User: How does a binder cover a greasy patch when both acidic and basic side chains surround it? That is the problem at this site on a DUF2288 domain-containing protein from Gammaproteobacteria.

Target: MTIRTDKENTVSLTDKLNLETARIHWREIERFFAAGKAIFVAPSLDLIAVATVLHEDNAAQLRTWMETSQVNAVTDDQAKEFAETDAELWALVLAPWVLVQPATPA

Starting minibinder, 74 residues: SEEEALAAQRERNSKLAEELFKEYGIANMSDEEFENFLEDFIENSGLSDEDTEEIVRILRLLYRMAVLRKRRNQ

In silico complex, binder last:
């Protein structure tokens, strides 16, 4: 009998976050950027994993990503680029934040 | 091309989700009202399962964002 129990807690949270993630245009997100509530996540990272780290207040992992510019508050330069390109972004809500990640071409 | 067709499909779904969100006043719905709206949409959309699921995901996100905004603005 092979029962795997080490995933139960993370799978439940992962499933919830996946159901609440969608690709939307920057115009729907811009107001959260203006309020300082938009968090950029690099395309190389797993958006759900970053949300989990933020939810768990894992400061060490978050600091590592911030030091390599993989996670940061959306900058003015990024917001200008997103607005100019009518960018589509994967987004999810982790109150009080909205996390956004550039969508890859399908 | 196939890439252009997929991009157009995603854009139509995104636009439809935004239109539904505005037309039905979804931002002002209770959680129960919103879930009932989604159930009716899924049953009656007339779209493929893939398109319907994409639109539902967008509507859930927009709803969560609207709820978040209302708590902060009230």
């Amino acid at each position: 009998m092979t029962i795997r129990t080490d995933k139960e807690n993370t799978v439940s949270l992962t499933d919830k976050l996946n159901l609440e993630t969608a690709r939307i245009h920057w115009r729907e997100i811009e107001r959260f950027f203006a309020a300082g509530k938009a968090i950029f996540v690099a395309p190389s990272l797993d958006l759900i994993a970053v949300a989990t780290v933020l939810h768990e207040d894992n400061a060490a992992q978050l600091r590592t990503w911030m030091e390599t510019s993989q996670v940061n508050a959306v900058t003015d330069d990024q917001a200008k680029e997103f607005a100019e390109t009518d960018a589509e972004l994967w987004a999810l809500v982790l109150a009080p934040w909205v996390l956004v990640q550039p969508a890859t071409p399908a | 091309s196939e890439e252009e067709a997929l991009a157009a499909q995603r854009e139509r779904n995104s636009k439809l989700a935004e239109e539904l969100f505005k037309e039905y006043g979804i931002a002002n719905m209770s959680d129960e009202e919103f879930e009932n709206f989604l159930e009716d949409f899924i049953e009656n959309s007339g779209l493929s399962d893939e398109d319907t699921e994409e639109i539902v995901r967008i509507l859930r996100l927009l709803y969560r964002m609207a709820v978040l905004r209302k708590r902060r603005n009230q």

Advisor: It has to match shape and charge together. The binder's third helix lies across target I24, F32 and V93, while its first helix meets target R23 and H25. Every structure and outcome here reflects a computed view of the interface, not a laboratory measurement.

User: How does M65F affect the favourability of binding?

Advisor: It is predicted to fall sharply. Binder M65, in helix 3, nestles against target I24, I29 and F32. With phenylalanine, no reliable pose emerges, perhaps because a rigid ring cannot fit where flexible methionine does.

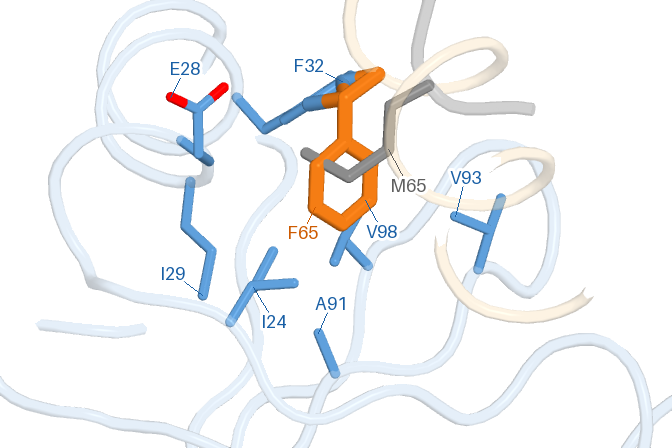
M65F near target I24, I29 and F32, with the old side chain gray, the new one orange and target residues blue. In every panel, a dashed line is a polar contact in that particular model; the discussion ignores those that don't recur across predictions.

User: So if I introduce R72L, does binding go down?

Advisor: No, predicted binding goes up. Binder R72, late in helix 3, puts a positive charge against target K37. Leucine keeps that contact, presumably without the repulsion, and binder L68 gains contact with target V93. This variant becomes the incumbent, the design that further mutations build on.

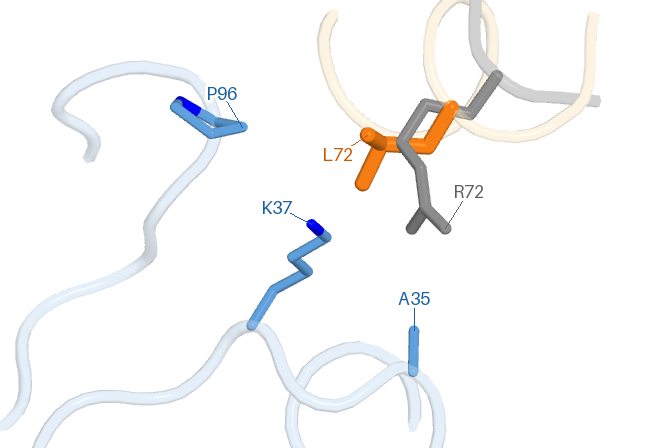
R72L beside target A35, K37 and P96.

User: Should L61F be considered a downgrade from the incumbent?

Advisor: Yes, a large predicted downgrade. Binder L61, in helix 3, sits among target A22, I24, A91 and L92. The ring trades A22 for target I29, V93 and V98, while binder R60 loses its packing against target E20, and binder M65 against target I24. The added bulk may unseat its neighbours.

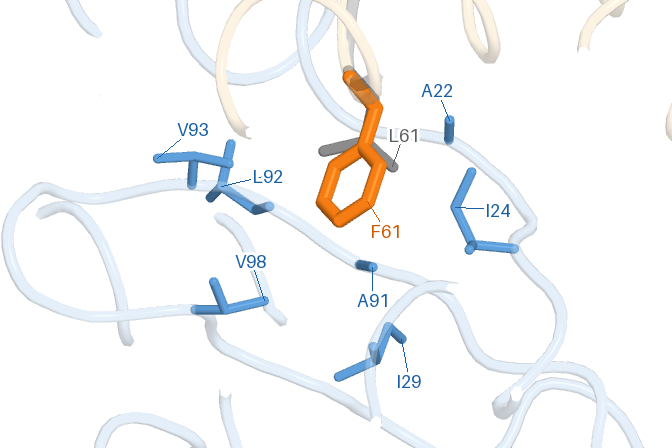
L61F among target A22, I24, A91 and V93.

User: With R72L in place, is M65F predicted to strengthen or weaken binding?

Advisor: To weaken it greatly. The methionine now also reaches target V93, but phenylalanine again leaves the binder without a convincing placement.

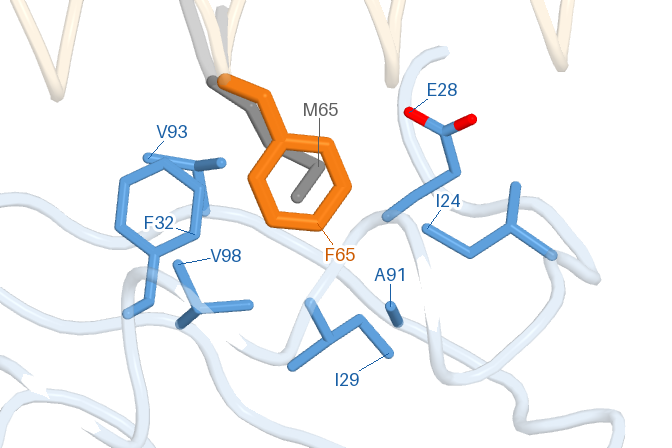
M65F overlaid on the earlier pose, near target I24, F32 and V93.

User: What's L61Y likely to do to binding?

Advisor: Likely diminish it severely, as no dependable complex is predicted. Phenylalanine also fares badly here, suggesting that leucine's niche by target I24 and A91 suits aromatic rings poorly.

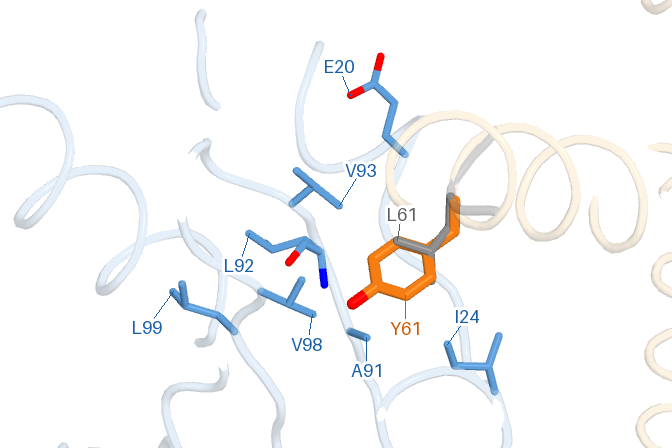
L61Y overlaid on the earlier pose, near target I24, A91 and L92.

User: Summarise the binding consequence of R64F.

Advisor: Much reduced binding is predicted. Binder R64, in helix 3, lies against target V93 and forms a salt bridge with target E20. Phenylalanine cannot pair with that charge, which may be why its docking is uncertain.

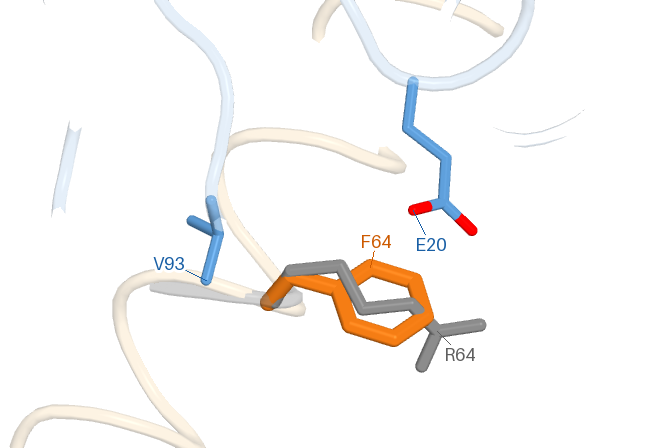
R64F overlaid on the earlier pose, beside target E20 and V93.

User: How is the favourability of binding affected by R10E?

Advisor: It drops steeply in the prediction. Binder R10, in helix 1, rests against target R23 despite their like charges. Glutamate might seem the natural partner, yet it yields no trustworthy pose. The contacts do not explain this.

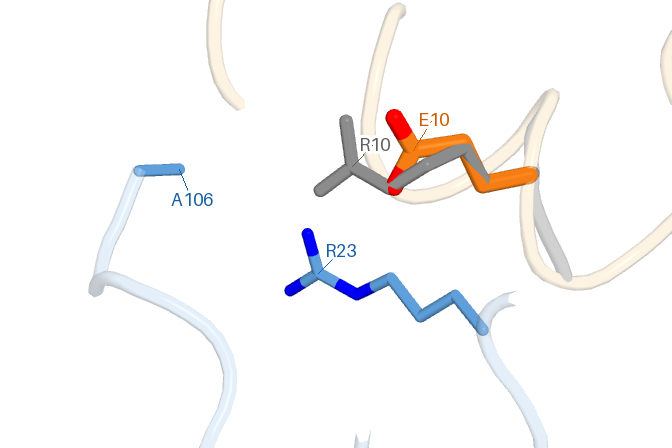
R10E overlaid on the earlier pose, near target R23 and A106.

User: If I introduce R60V, does binding go down?

Advisor: Yes, modelled binding drops. Binder R60, in helix 3, lies along target L19 and E20, whereas valine only grazes E20. It is probably too short, and its branched shape also suits helices less well.

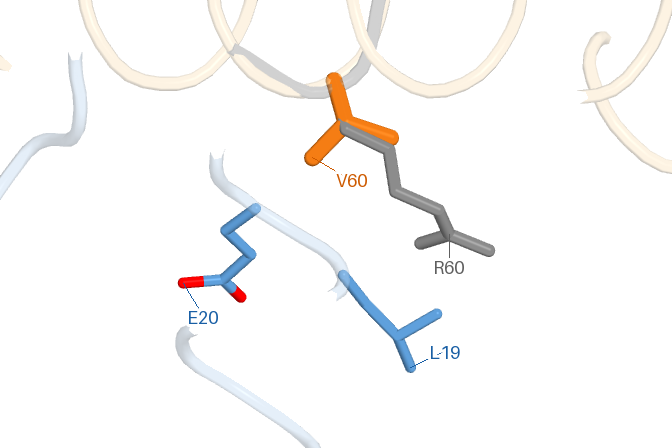
R60V beside target L19 and E20.

User: Would M65H count as a downgrade from the incumbent?

Advisor: Yes, a major computed downgrade, with no well-defined complex. Histidine is rigid and more polar than methionine, apparently a poor match for target I24, I29, F32 and V93.

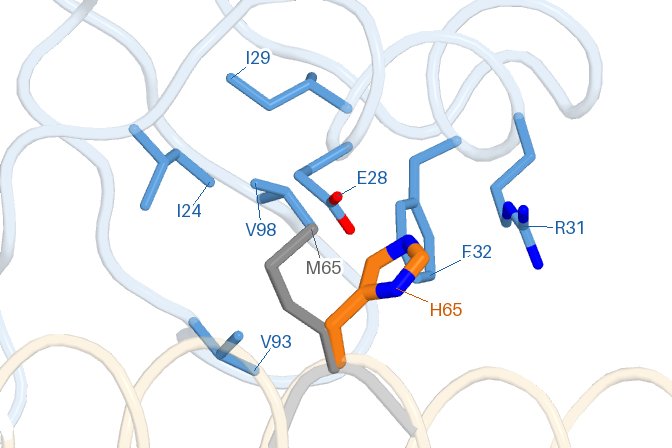
M65H overlaid on the earlier pose, near target I24, I29 and F32.

User: Is L68S predicted to strengthen or weaken binding?

Advisor: Predicted to weaken it greatly. Binder L68, in helix 3, covers target F32, V93, A95 and P96. Small, polar serine probably leaves that nonpolar surface bare, and the binder finds no clear seat.

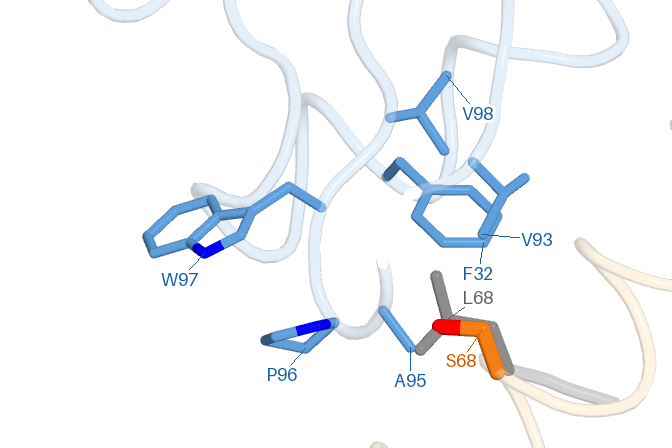
L68S near target F32, V93, A95 and P96.

User: What's M65Y likely to do?

Advisor: It is expected to diminish binding sharply. Methionine's fit against target I24 and F32 gives way to an unresolved arrangement. Phenylalanine, histidine and tyrosine differ in polarity, so ring shape seems the shared problem.

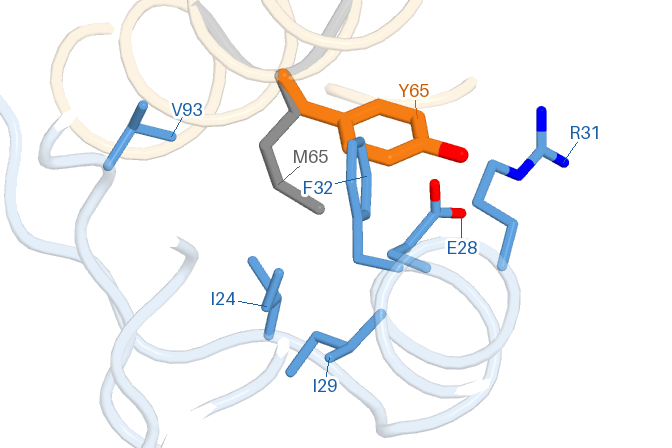
M65Y overlaid on the earlier pose, near target I24, I29 and F32.

User: Summarise what S14L means for binding.

Advisor: Enhanced binding is predicted. Binder S14, in helix 1, only brushes target H25, while leucine settles against both I24 and H25, plausibly burying more surface. Binder R64 also comes near the like charge of target K16, but the variant still becomes the incumbent, carrying R72L+S14L.

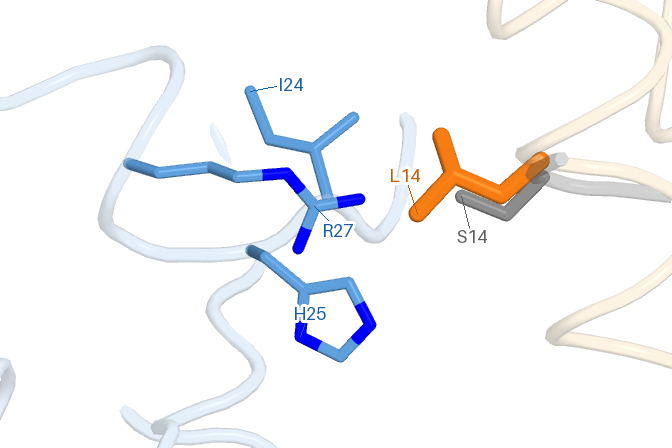
S14L beside target I24, H25 and R27.

User: On that background, how does L68S affect the favourability of binding?

Advisor: It again falls steeply in the prediction, with no credible pose. The added packing in helix 1 apparently cannot replace leucine's hold on target F32, V93, A95 and P96.

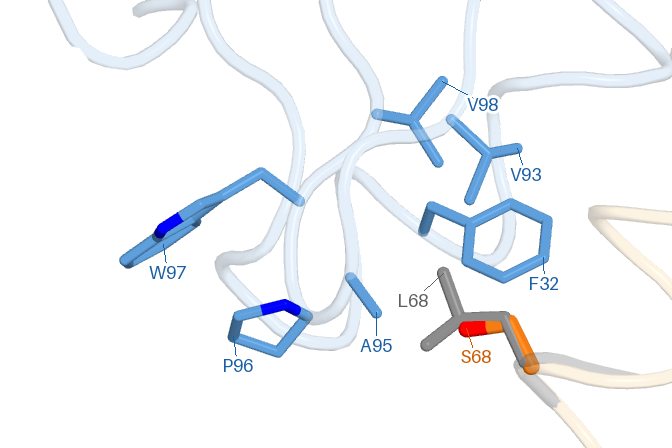
L68S overlaid on the earlier pose, near target F32, V93 and P96.

User: So if I introduce R69E, does binding go down?

Advisor: No, predicted binding rises greatly. Binder R69, in helix 3, faces the like charge of target R31. Glutamate keeps the packing against target R31 and F32 and adds a salt bridge to R31. Turning repulsion into attraction probably outweighs the lost contact between binder M65 and target I29. The incumbent now carries R72L+S14L+R69E.

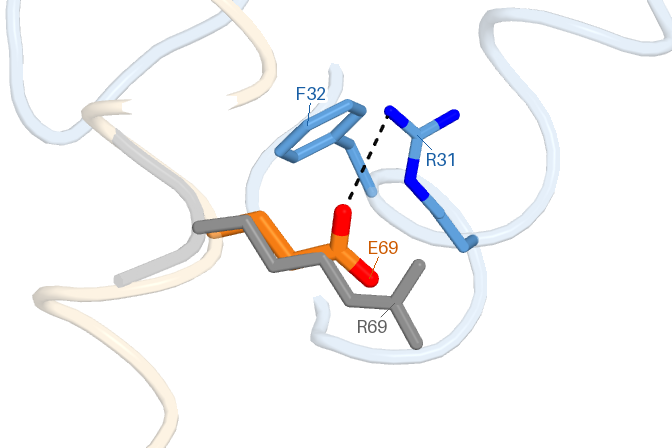
R69E beside target R31 and F32.

User: Should E11T be considered a downgrade?

Advisor: No, the prediction is essentially a lateral move. Binder E11, in helix 1, hydrogen-bonds to target H25 but sits near the negative target E88. Threonine makes no consistent target contact, while binder M65 regains target I29 and V93. The losses and gains may cancel, and the incumbent keeps E11.

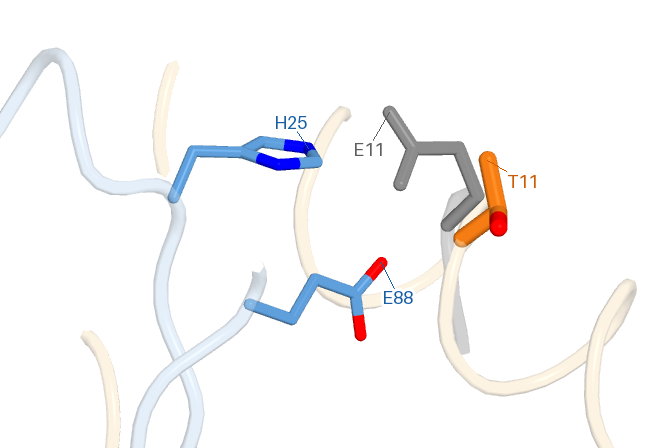
E11T near target H25 and E88.

User: Is L68Y predicted to strengthen or weaken binding?

Advisor: To weaken it greatly. Tyrosine keeps leucine's partners, reaches target V98 and hydrogen-bonds to the backbone of target P96. Those contacts do not account for the loss, though crowding is possible.

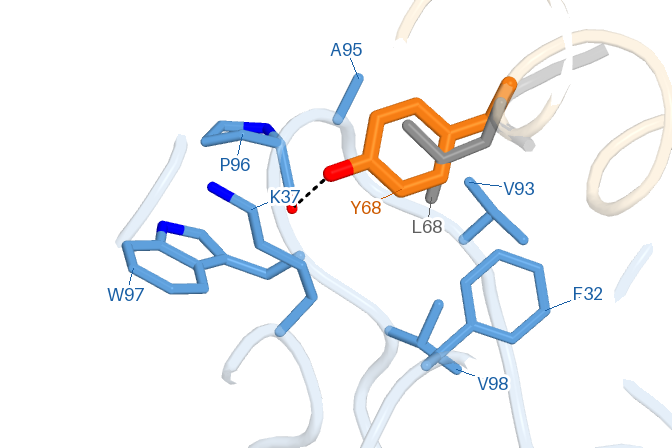
L68Y among target F32, V93, P96 and V98.

User: What's L61Y likely to do on the present incumbent?

Advisor: Diminish predicted binding severely, as before. Leucine still fits among target A22, I24, A91 and L92, whereas tyrosine gives no settled complex. Gains elsewhere seem unable to compensate.

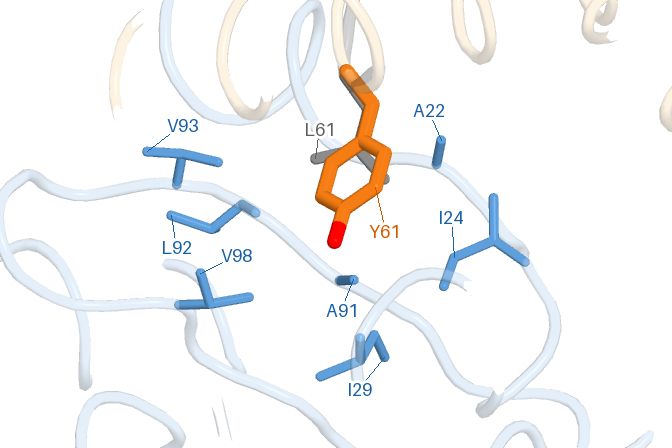
L61Y among target A22, I24, A91 and L92.

User: Which design comes out best overall?

Advisor: The one carrying S14L+R69E+R72L. Its interface is confidently modelled, and it is predicted to bind far better than the start.

Final sequence: SEEEALAAQRERNLKLAEELFKEYGIANMSDEEFENFLEDFIENSGLSDEDTEEIVRILRLLYRMAVLEKRLNQ

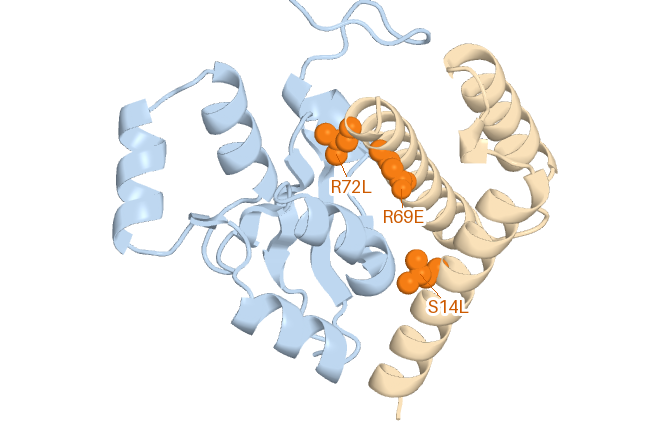
The whole final complex, target pale blue and binder pale orange, with S14L, R69E and R72L as orange spheres.

User: What does this target want from a binder?

Advisor: The predictions favour a nonpolar, nonaromatic core on binder helix 3: L61, M65 and L68, covering the surface around target I24, F32 and V93. Avoid rings at all three, even when they add contacts, and avoid serine at 68.

Around that core, they favour binder R64 paired with target E20, binder E69 paired with target R31, and an uncharged leucine at 72 beside target K37. Binder R60 is preferred to the shorter valine. Binder R57 hydrogen-bonds to the target backbone at N18 and T21, though no variant tests it.

On helix 1, they favour leucine at 14 against target I24 and H25, and accept glutamate or threonine at 11. Judge each charge reversal separately: replacing arginine with glutamate is predicted to help greatly at binder position 69 and to hurt greatly at 10, although both face a target arginine.